# Side-chain swaps in a minibinder against a clostridial protein

The starting design is a 64-residue minibinder with two helices joined by a loop. It lies against a phage integrase SAM-like domain-containing protein from Clostridium tyrobutyricum.

Target sequence, possibly a single domain: MRRERIELAKIKQDKTFQKGFEEFILYCRAKNLRETTIKHYKTIMRHVVYKFFKPSTKIRIITPKTIEQFILFLKTNTKENQTSINTAVITLRAILYYFMKLDYMENFKIHSLKVDKKVIETYTDAELQLLLKKPNIKNCTFLE

Starting design: QDEEKREELRKEFRELMEMMEEWNKKDDEGEIEDYEELNEEYIEIRIDFNIFFQKLEEFIEENQ

Structure prediction before any mutation:
Amino acid sequence: MRRERIELAKIKQDKTFQKGFEEFILYCRAKNLRETTIKHYKTIMRHVVYKFFKPSTKIRIITPKTIEQFILFLKTNTKENQTSINTAVITLRAILYYFMKLDYMENFKIHSLKVDKKVIETYTDAELQLLLKKPNIKNCTFLE
Amino acid sequence: QDEEKREELRKEFRELMEMMEEWNKKDDEGEIEDYEELNEEYIEIRIDFNIFFQKLEEFIEENQ
Repeated sequence: MRRERIELAKIKQDKTFQKGFEEFILYCRAKNLRETTIKHYKTIMRHVVYKFFKPSTKIRIITPKTIEQFILFLKTNTKENQTSINTAVITLRAILYYFMKLDYMENFKIHSLKVDKKVIETYTDAELQLLLKKPNIKNCTFLE
Repeated sequence: QDEEKREELRKEFRELMEMMEEWNKKDDEGEIEDYEELNEEYIEIRIDFNIFFQKLEEFIEENQ
């Protein structure tokens, strides 16, 4: 009995990020989340999250410090802007909260980053106003 | 025409900004039960922003 509980706990502790993410995707499909949402999760995982978290990473080792290290890694070792980093944090948060519900890892809160509105957009509001002006724009040379 | 298209683009942009502001309020207030659903809303807004910026760039190129 005691050995059986230890073996079950060890199996949960050996769950890899990749296998946990595969479970999360099936969970999202069971909840009828949209395919565009599921594609987004897969895209962010492949192109951003897996730059830091190896697919073979054991879920059990993820802690609040791991999240801080992830954010710092993206800021210092990638070309991701603040909006993209915040998107990755928000995306990762849902996945990790799913892992916490299943007791694969320690429970803790994950907060989104505070991102300036200007960083969310490619163009500022002033730039958009200038670009969307009436047909006389060709006499305006500022943004040529 | 072009002016009508410009006004449509301005309206779409402001609607997307409003949706993002409402999302940020929800996220800042906390106490969310289903973060995967909150994230789905965020993802949809971000996708719509990307589509909008593609439309904007095409419009600018057509009216150089």

The binder's second helix begins against target Tyr27, Lys31 and Ile90. Its far end, together with the start of the first helix, rests on target Leu128 and Leu132. All structures and binding outcomes here are computed, and none has been measured.

Each candidate is built on the current lead, initially the starting design.

## Candidate 1

Problem: Binder Glu40, in the second helix, touches target Leu33 and hydrogen-bonds to Thr37 and the Arg34 backbone. What would you expect p.Glu40His to do to binding, if anything?

Solution: Probably strengthen it, by prediction, so this becomes the current lead. The binder shifts, and its histidine meets target Phe24 and Leu33 and hydrogen-bonds to Tyr41. A ring with polar atoms may suit this partly aromatic patch better than a carboxylate.

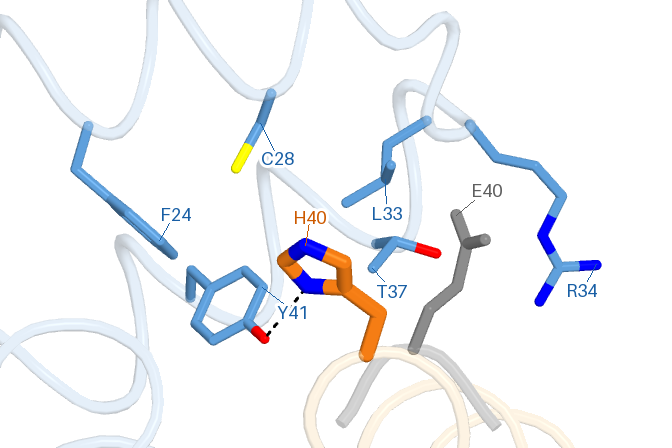
The p.Glu40His swap, old side chain gray and new orange, with target Phe24, Leu33, Thr37 and Tyr41 in blue. These views use one predicted model apiece and draw its polar contacts as dashes; the text counts only contacts that most of the models share.

## Candidate 2

Problem: Binder Tyr42 hydrogen-bonds to target Asn86 and Thr87 and leans on Ile90. Suppose someone swapped in p.Tyr42Thr. Would that be an upgrade?

Solution: No, a large predicted downgrade, and the lead stands. No reliable binding arrangement emerges. Threonine keeps a hydroxyl but probably lacks the reach and packing surface of the ring.

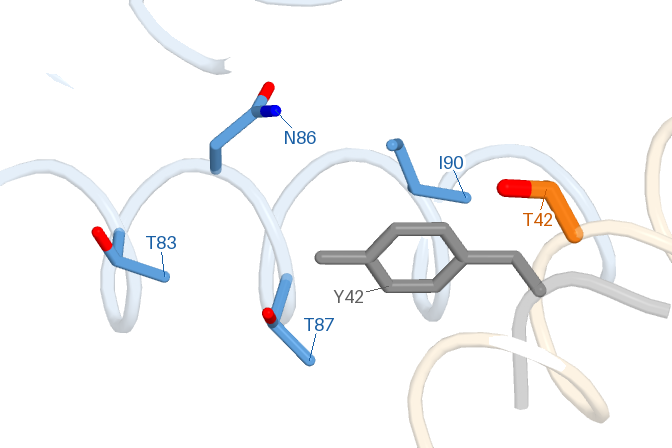
The p.Tyr42Thr swap beside target Asn86, Thr87 and Ile90.

## Candidate 3

Problem: Binder Phe13, in the first helix, contacts target Ile120 and Leu128. Does p.Phe13Tyr weaken the interaction?

Solution: No, the modelled interaction is essentially unaffected, and the swap is not kept. Tyrosine retains target Leu128 and hydrogen-bonds to Glu121 and Asp125. Those bonds may only repay the cost of taking polar groups out of water.

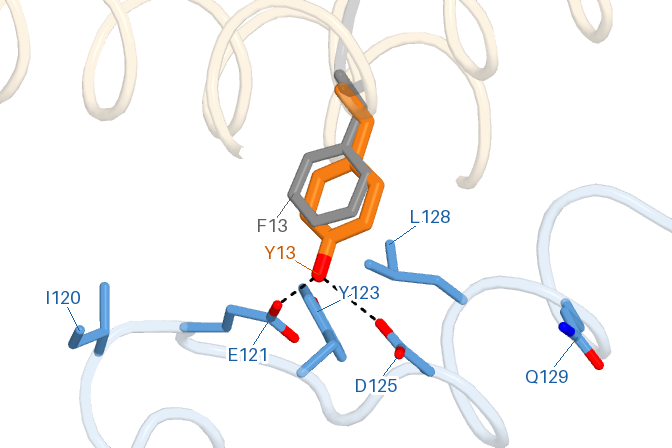
The p.Phe13Tyr swap with target Ile120, Glu121, Asp125 and Leu128.

## Candidate 4

Problem: Binder Asp27 pairs with target Arg93, and Glu36 with target Lys31 and Lys101. Binder His40 contacts target Phe24, Leu33 and Tyr41, while Asn50 only grazes the target. Does p.Asp27Glu/p.Glu36Asp/p.His40Asp/p.Asn50Asp bring stronger binding than the current lead's?

Solution: No, predicted binding weakens, and the lead stays. Binder Glu27 preserves its salt bridge, and target Lys31 switches from binder position 36 to Asp40. Lost packing against target Phe24 and Tyr41 is a plausible cause, though no swap is isolated.

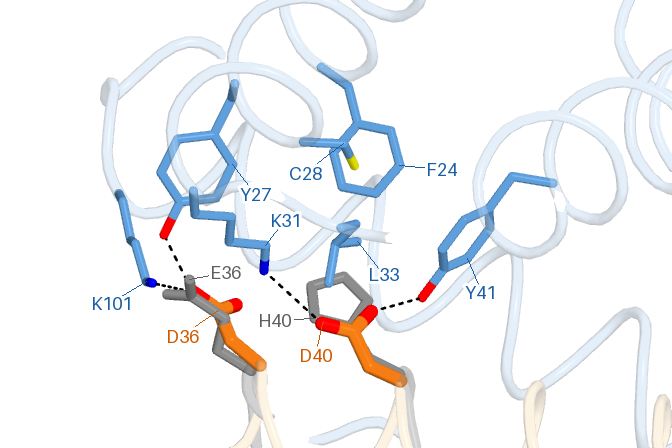
The p.His40Asp/p.Glu36Asp swaps among target Phe24, Lys31, Tyr41 and Lys101.

## Candidate 5

Problem: Binder Asp28 pairs with target Lys114. Binder Ile43 touches target His40 and Tyr41, Phe53 touches target Ile120 and Tyr123, and Leu56 touches target Leu131. Verdict on p.Asp28Gln/p.Ile43Glu/p.Phe53Val/p.Leu56Lys?

Solution: Highly detrimental in the prediction, and discarded. The binder cannot be placed with confidence. Charging hydrophobic contact positions, shrinking a ring and removing a salt bridge could each contribute.

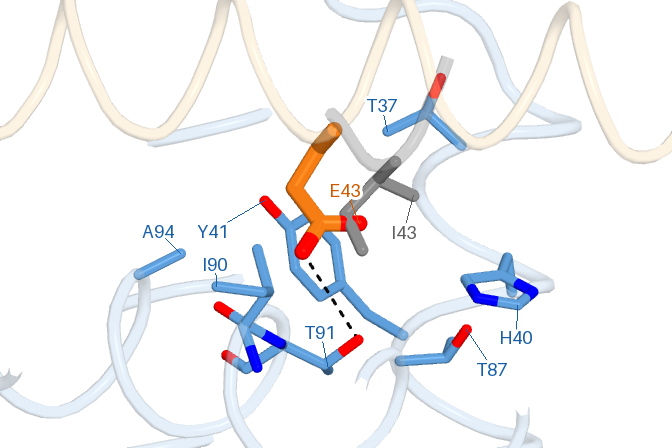
The p.Ile43Glu swap near target Thr37, His40, Tyr41 and Thr91.

## Candidate 6

Problem: Binder Ile47, midway along the second helix, rests on target Thr37 and His40. Suppose p.Ile47Asp were present. Would this become a poorer binder?

Solution: Yes, a far poorer one is predicted, with no dependable fit, so isoleucine stays. Aspartate probably gives up nonpolar packing while putting a charge where water has limited access.

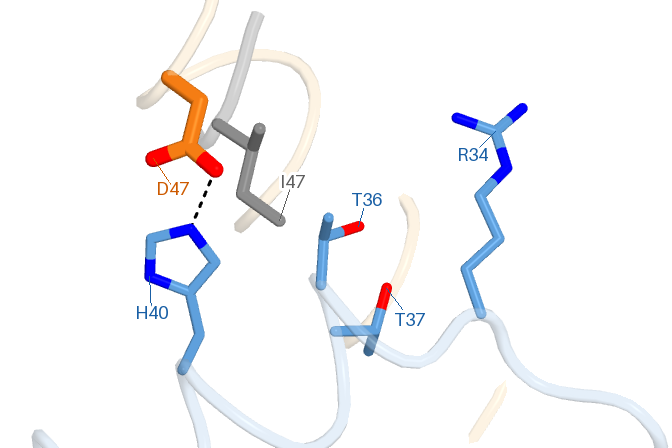
The p.Ile47Asp swap beside target Thr36, Thr37 and His40.

## Candidate 7

Problem: Binder Leu9 grazes target Leu132, Tyr35 contacts target Arg93 and Tyr97, Phe49 has no lasting partner, and Phe53 meets target Ile120 and Tyr123. What would you expect p.Leu9Phe/p.Tyr35Met/p.Phe49Ile/p.Phe53Trp to do to binding?

Solution: Probably strengthen it, as modelled, and all four swaps enter the current lead. Binder Phe9 reaches target Leu132, Met35 keeps target Tyr97, Ile49 remains unengaged, and Trp53 covers target Thr124 and Leu128. Larger rings may fit this leucine-rich surface better, but the credit belongs to the set.

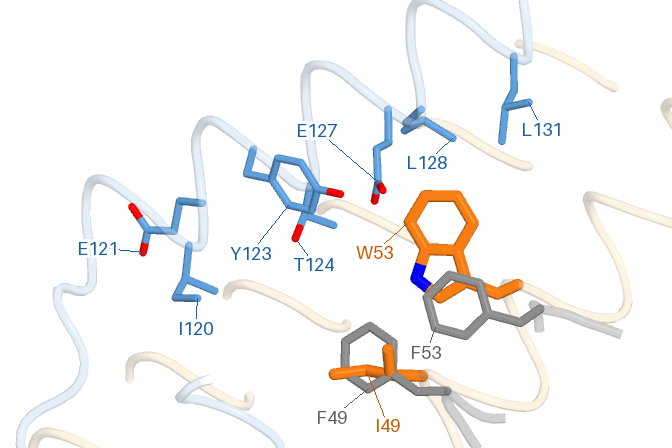
The p.Phe53Trp/p.Phe49Ile swaps with target Tyr123, Thr124, Leu128 and Leu131.

## Candidate 8

Problem: Binder Trp23 lies on target Ile90, and Glu36 bonds to target Tyr27, Lys31 and Lys101. Binder Arg46 skims target Thr83 and Thr87, while Asn63 makes no persistent contact. Would swapping in p.Trp23Arg/p.Glu36Thr/p.Arg46Asn/p.Asn63Asp be an upgrade?

Solution: No, a steep computed downgrade, leaving the lead unchanged. No trustworthy complex emerges. Losing the tryptophan's packing and the glutamate's salt bridges seems the likeliest explanation.

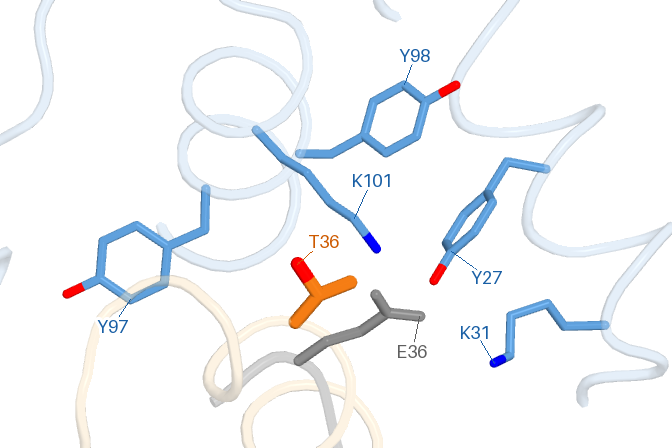
The p.Glu36Thr swap among target Tyr27, Lys31 and Lys101.

## Candidate 9

Problem: Binder Arg10 and Leu56 touch target Leu132. Binder Asn39 and Tyr42 both contact target Ile90, hydrogen-bonding to target Arg93 and Thr87 respectively. Does p.Arg10Gln/p.Asn39Lys/p.Tyr42Glu/p.Leu56Gln weaken the interaction?

Solution: Yes, the predicted interaction weakens greatly, and the set is dropped. The binder's placement becomes uncertain. Losing its Tyr42 was already costly alone, and the new lysine may also repel target Arg93.

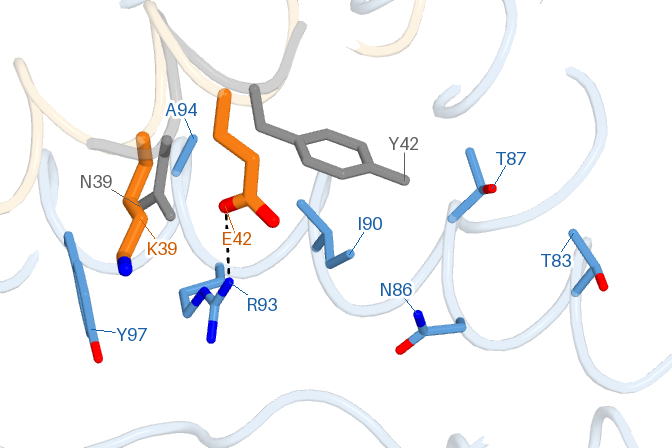
The p.Asn39Lys/p.Tyr42Glu swaps near target Thr87, Ile90 and Arg93.

## Candidate 10

Problem: Binder Lys5 has no regular partner, while Phe13 touches target Thr124, Asp125 and Leu128. Binder Glu36 bonds to target Tyr27, Lys31 and Lys101, and Glu44 lies against target Arg34. Does p.Lys5Glu/p.Phe13Tyr/p.Glu36Asp/p.Glu44Leu bring stronger binding than the current lead's?

Solution: No, modelled binding weakens sharply, and the lead holds. Binder Asp36 loses target Lys101, Tyr13 and Leu44 make only glancing contact, and Glu5 stays unengaged. Since p.Phe13Tyr alone was neutral in an earlier lead, the shorter acid or the loss of binder Glu44 may matter more.

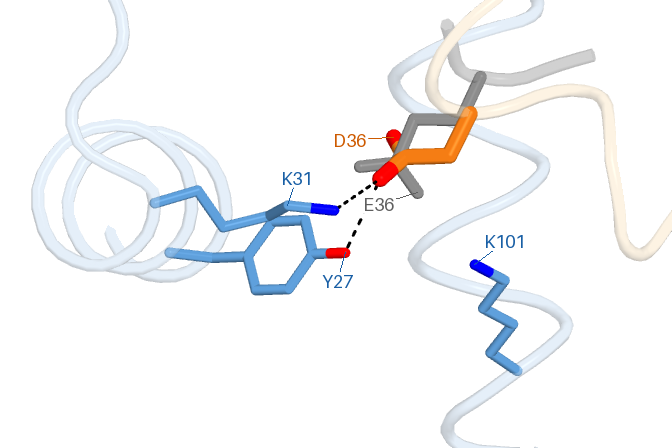
The p.Glu36Asp swap with target Tyr27, Lys31 and Lys101.

## Candidate 11

Problem: Binder Glu21 sits near the like-charged target Glu121, and Asn24 brushes target Lys117. Binder Tyr42 engages target Thr87 and Ile90, and Phe52 touches target Leu128. Verdict on p.Glu21Phe/p.Asn24Ser/p.Tyr42Arg/p.Phe52His?

Solution: Detrimental to predicted binding, and not adopted. The binder shifts, its Arg42 keeps only target Ile90, and the other new residues find no stable partner. Lost aromatic contacts probably outweigh any relief of charge repulsion.

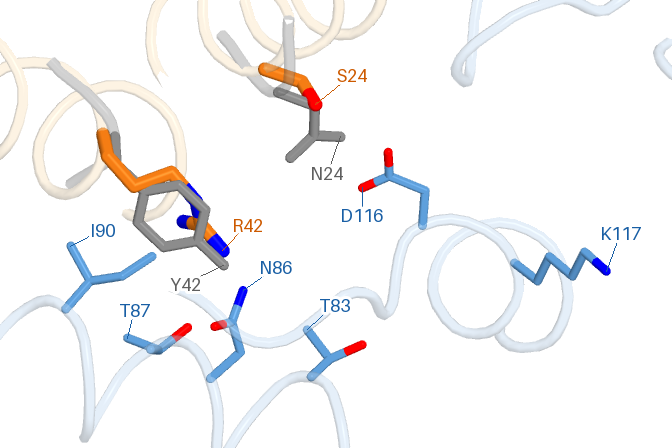
The p.Tyr42Arg/p.Asn24Ser swaps with target Thr87, Ile90 and Lys117.

## Candidate 12

Problem: Binder Asn39 nestles against target Ile90, Arg93 and Ala94, hydrogen-bonding to the arginine. Binder Ile32, in the loop, and Glu57 lack steady contacts. Suppose p.Ile32Gln/p.Asn39Asp/p.Glu57Arg were present. Would this become a poorer binder?

Solution: No, a better one is predicted, and it becomes the current lead. Binder Asp39 forms a salt bridge with target Arg93 and a hydrogen bond to the Ala94 backbone. Nearby, binder Asp34 gains target Lys101, and Glu37 takes over target Lys31 from binder Glu36. Better charge matching is the likely reason, although binder Gln32 and Arg57, still unengaged, could help indirectly.

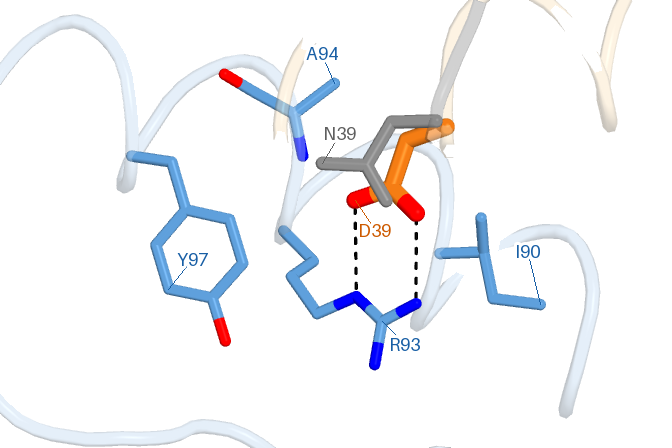
The p.Asn39Asp swap against target Ile90, Arg93 and Ala94.

## Candidate 13

Problem: Binder Glu37 pairs with target Lys31, Asp39 bonds to target Arg93 and Ala94, and Leu56 touches target Leu131 and Leu132. What would you expect p.Glu37Lys/p.Asp39Glu/p.Leu56Met to do to binding?

Solution: Probably weaken it greatly, as computed, so the lead remains. Binder Met56 adds target Leu128, but Lys37 loses its salt bridge, and Glu39 keeps target Arg93 without the backbone bond to Ala94. Reversing a charge near target Lys31 and lengthening a closely fitted acid may both hurt.

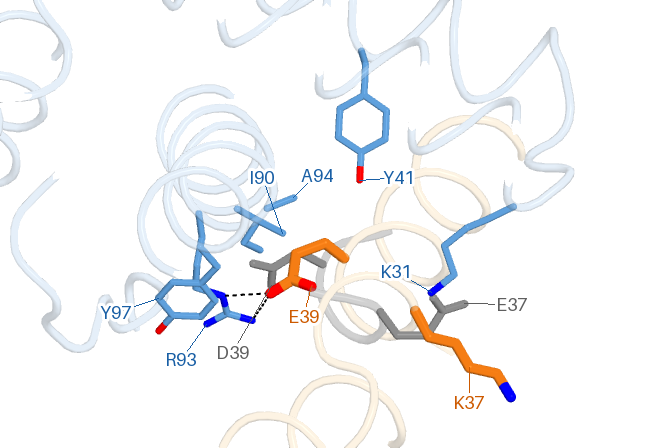
The p.Asp39Glu/p.Glu37Lys swaps with target Lys31, Arg93 and Ala94.

## Candidate 14

Problem: In the binder's first helix, Arg6 and Arg10 contact target Leu132, and Trp23 covers target Ile90. Suppose someone swapped in p.Arg6Gln/p.Arg10Leu/p.Trp23Met. Would that be an upgrade?

Solution: No, a major predicted downgrade, and it is set aside. Binder Gln6 preserves the old contacts and Leu10 adds target Leu128 and Gln129, but Met23 loses target Ile90. Binder Asn24 and Asp28 also release target Lys117. This suggests that the broad tryptophan ring matters, though it is never swapped alone.

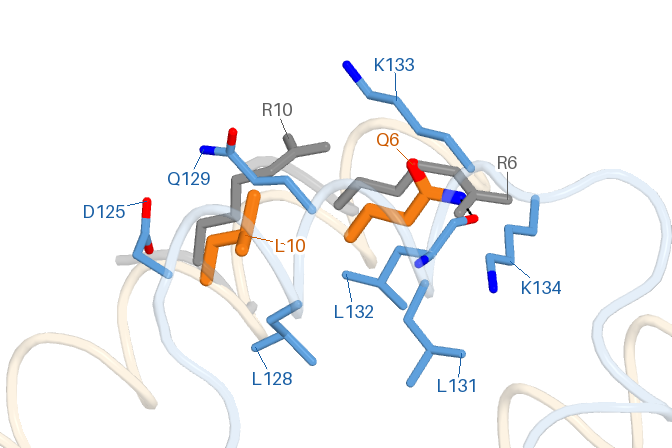
The p.Arg10Leu/p.Arg6Gln swaps beside target Leu128, Gln129 and Leu132.

## Candidate 15

Problem: Binder Phe9 now only brushes target Leu132, while Asp28 pairs with target Lys117 and Asp48 with target Arg34. Does p.Phe9Met/p.Asp28Tyr/p.Asp48Glu weaken the interaction?

Solution: Yes, it weakens the modelled interaction, and the lead is retained. Binder Glu48 keeps its salt bridge, but Met9 and Tyr28 have no lasting contacts. The lost pairing with target Lys117 is a reasonable suspect.

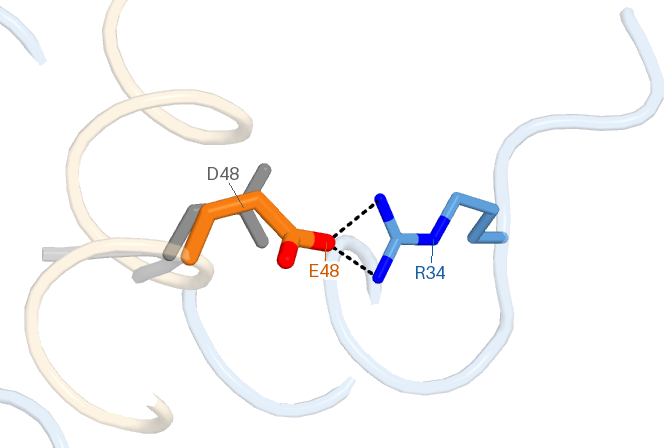
The p.Asp48Glu swap beside target Arg34.

## Candidate 16

Problem: Binder Asp27 bonds to target Arg93 and Ser112, and binder His40 meets target Phe24, Leu33 and Tyr41. Binder Ile43 touches target Thr37, His40 and Thr91, and Glu44 touches target Arg34 and Thr37. Does p.Asp27Gln/p.His40Tyr/p.Ile43Leu/p.Glu44Gln bring stronger binding than the current lead's?

Solution: No, predicted binding is much weaker, and nothing carries forward. Binder Gln27 loses the aspartate's bonds, and Tyr40 keeps only target Leu33, perhaps because it is too large. Binder Leu43 moves onto target Tyr41 and Ile90, and Gln44 hydrogen-bonds to target Arg34 and Thr37, apparently without making up the loss.

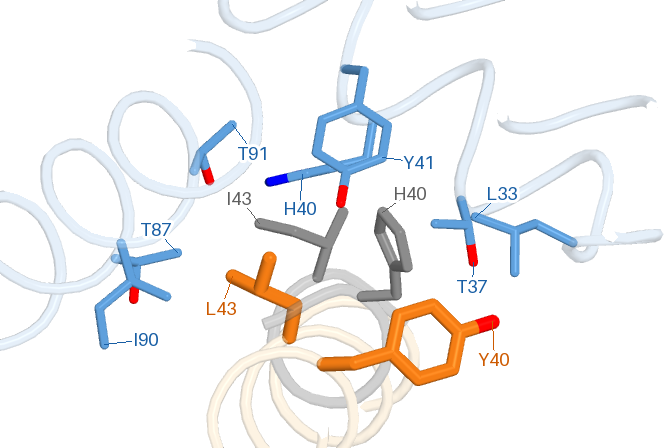
The p.Ile43Leu/p.His40Tyr swaps among target Leu33, Thr37, Tyr41 and Ile90.

## Candidate 17

Problem: Binder Asp27 and Asp28 pair with target Arg93 and Lys117 respectively. Binder Met35 rests on target Tyr97, and Ile43 on target Thr37, His40 and Thr91. Verdict on p.Asp27Thr/p.Asp28Tyr/p.Met35Trp/p.Ile43Thr?

Solution: Severely detrimental, as computed, so the lead stays. No convincing bound arrangement is found. Removing the acids and trimming the isoleucine plausibly sacrifices both charge pairing and packing, while the tryptophan's effect cannot be separated.

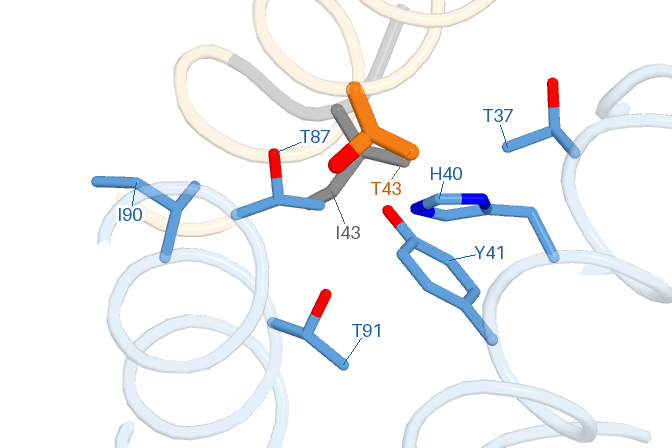
The p.Ile43Thr swap near target Thr37, His40 and Thr91.

## What this target wants from a binder

The best design overall is candidate 12, predicted to bind far better than the start. It carries p.Leu9Phe/p.Ile32Gln/p.Tyr35Met/p.Asn39Asp/p.Glu40His/p.Phe49Ile/p.Phe53Trp/p.Glu57Arg.

Final design: QDEEKREEFRKEFRELMEMMEEWNKKDDEGEQEDMEELDHEYIEIRIDINIFWQKLREFIEENQ

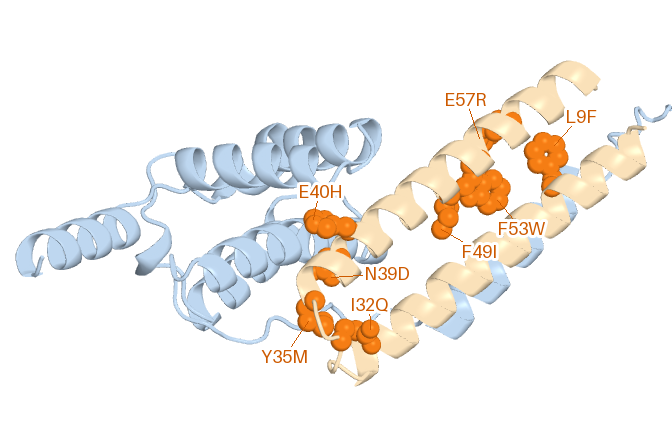
The whole final complex, target pale blue and binder pale orange, with side chains that differ from the start as orange spheres.

At the centre of the interface, the predictions favor binder His40 against target Phe24, Leu33 and Tyr41, binder Tyr42 against target Thr87 and Ile90, and nonpolar binder Ile47 against target Thr37. Single swaps support these choices, and the histidine and tyrosine each combine ring packing with hydrogen bonding.

The remaining preferences rest mostly on grouped swaps and are less certain. The predictions favor acids facing the target's basic residues: binder Asp27 and Asp39 at target Arg93, Asp28 at target Lys117, Asp34 and Glu36 at target Lys101, and Glu37 at target Lys31. Length seems to count, with aspartate preferred at binder position 39 and glutamate at 36. They also favor hydrophobic cover, with binder Trp23 on target Ile90, binder Ile43 by target Thr37 and Thr91, and binder Phe13, Phe52, Trp53 and Leu56 along target Leu128, Leu131 and Leu132.

The predictions argue against replacing binder Tyr42 or Trp23 with non-aromatic residues, putting charges at the isoleucine contacts, and neutralizing or reversing the paired acids. Extra hydrogen bonds alone, as binder Tyr13 shows, need not improve predicted binding.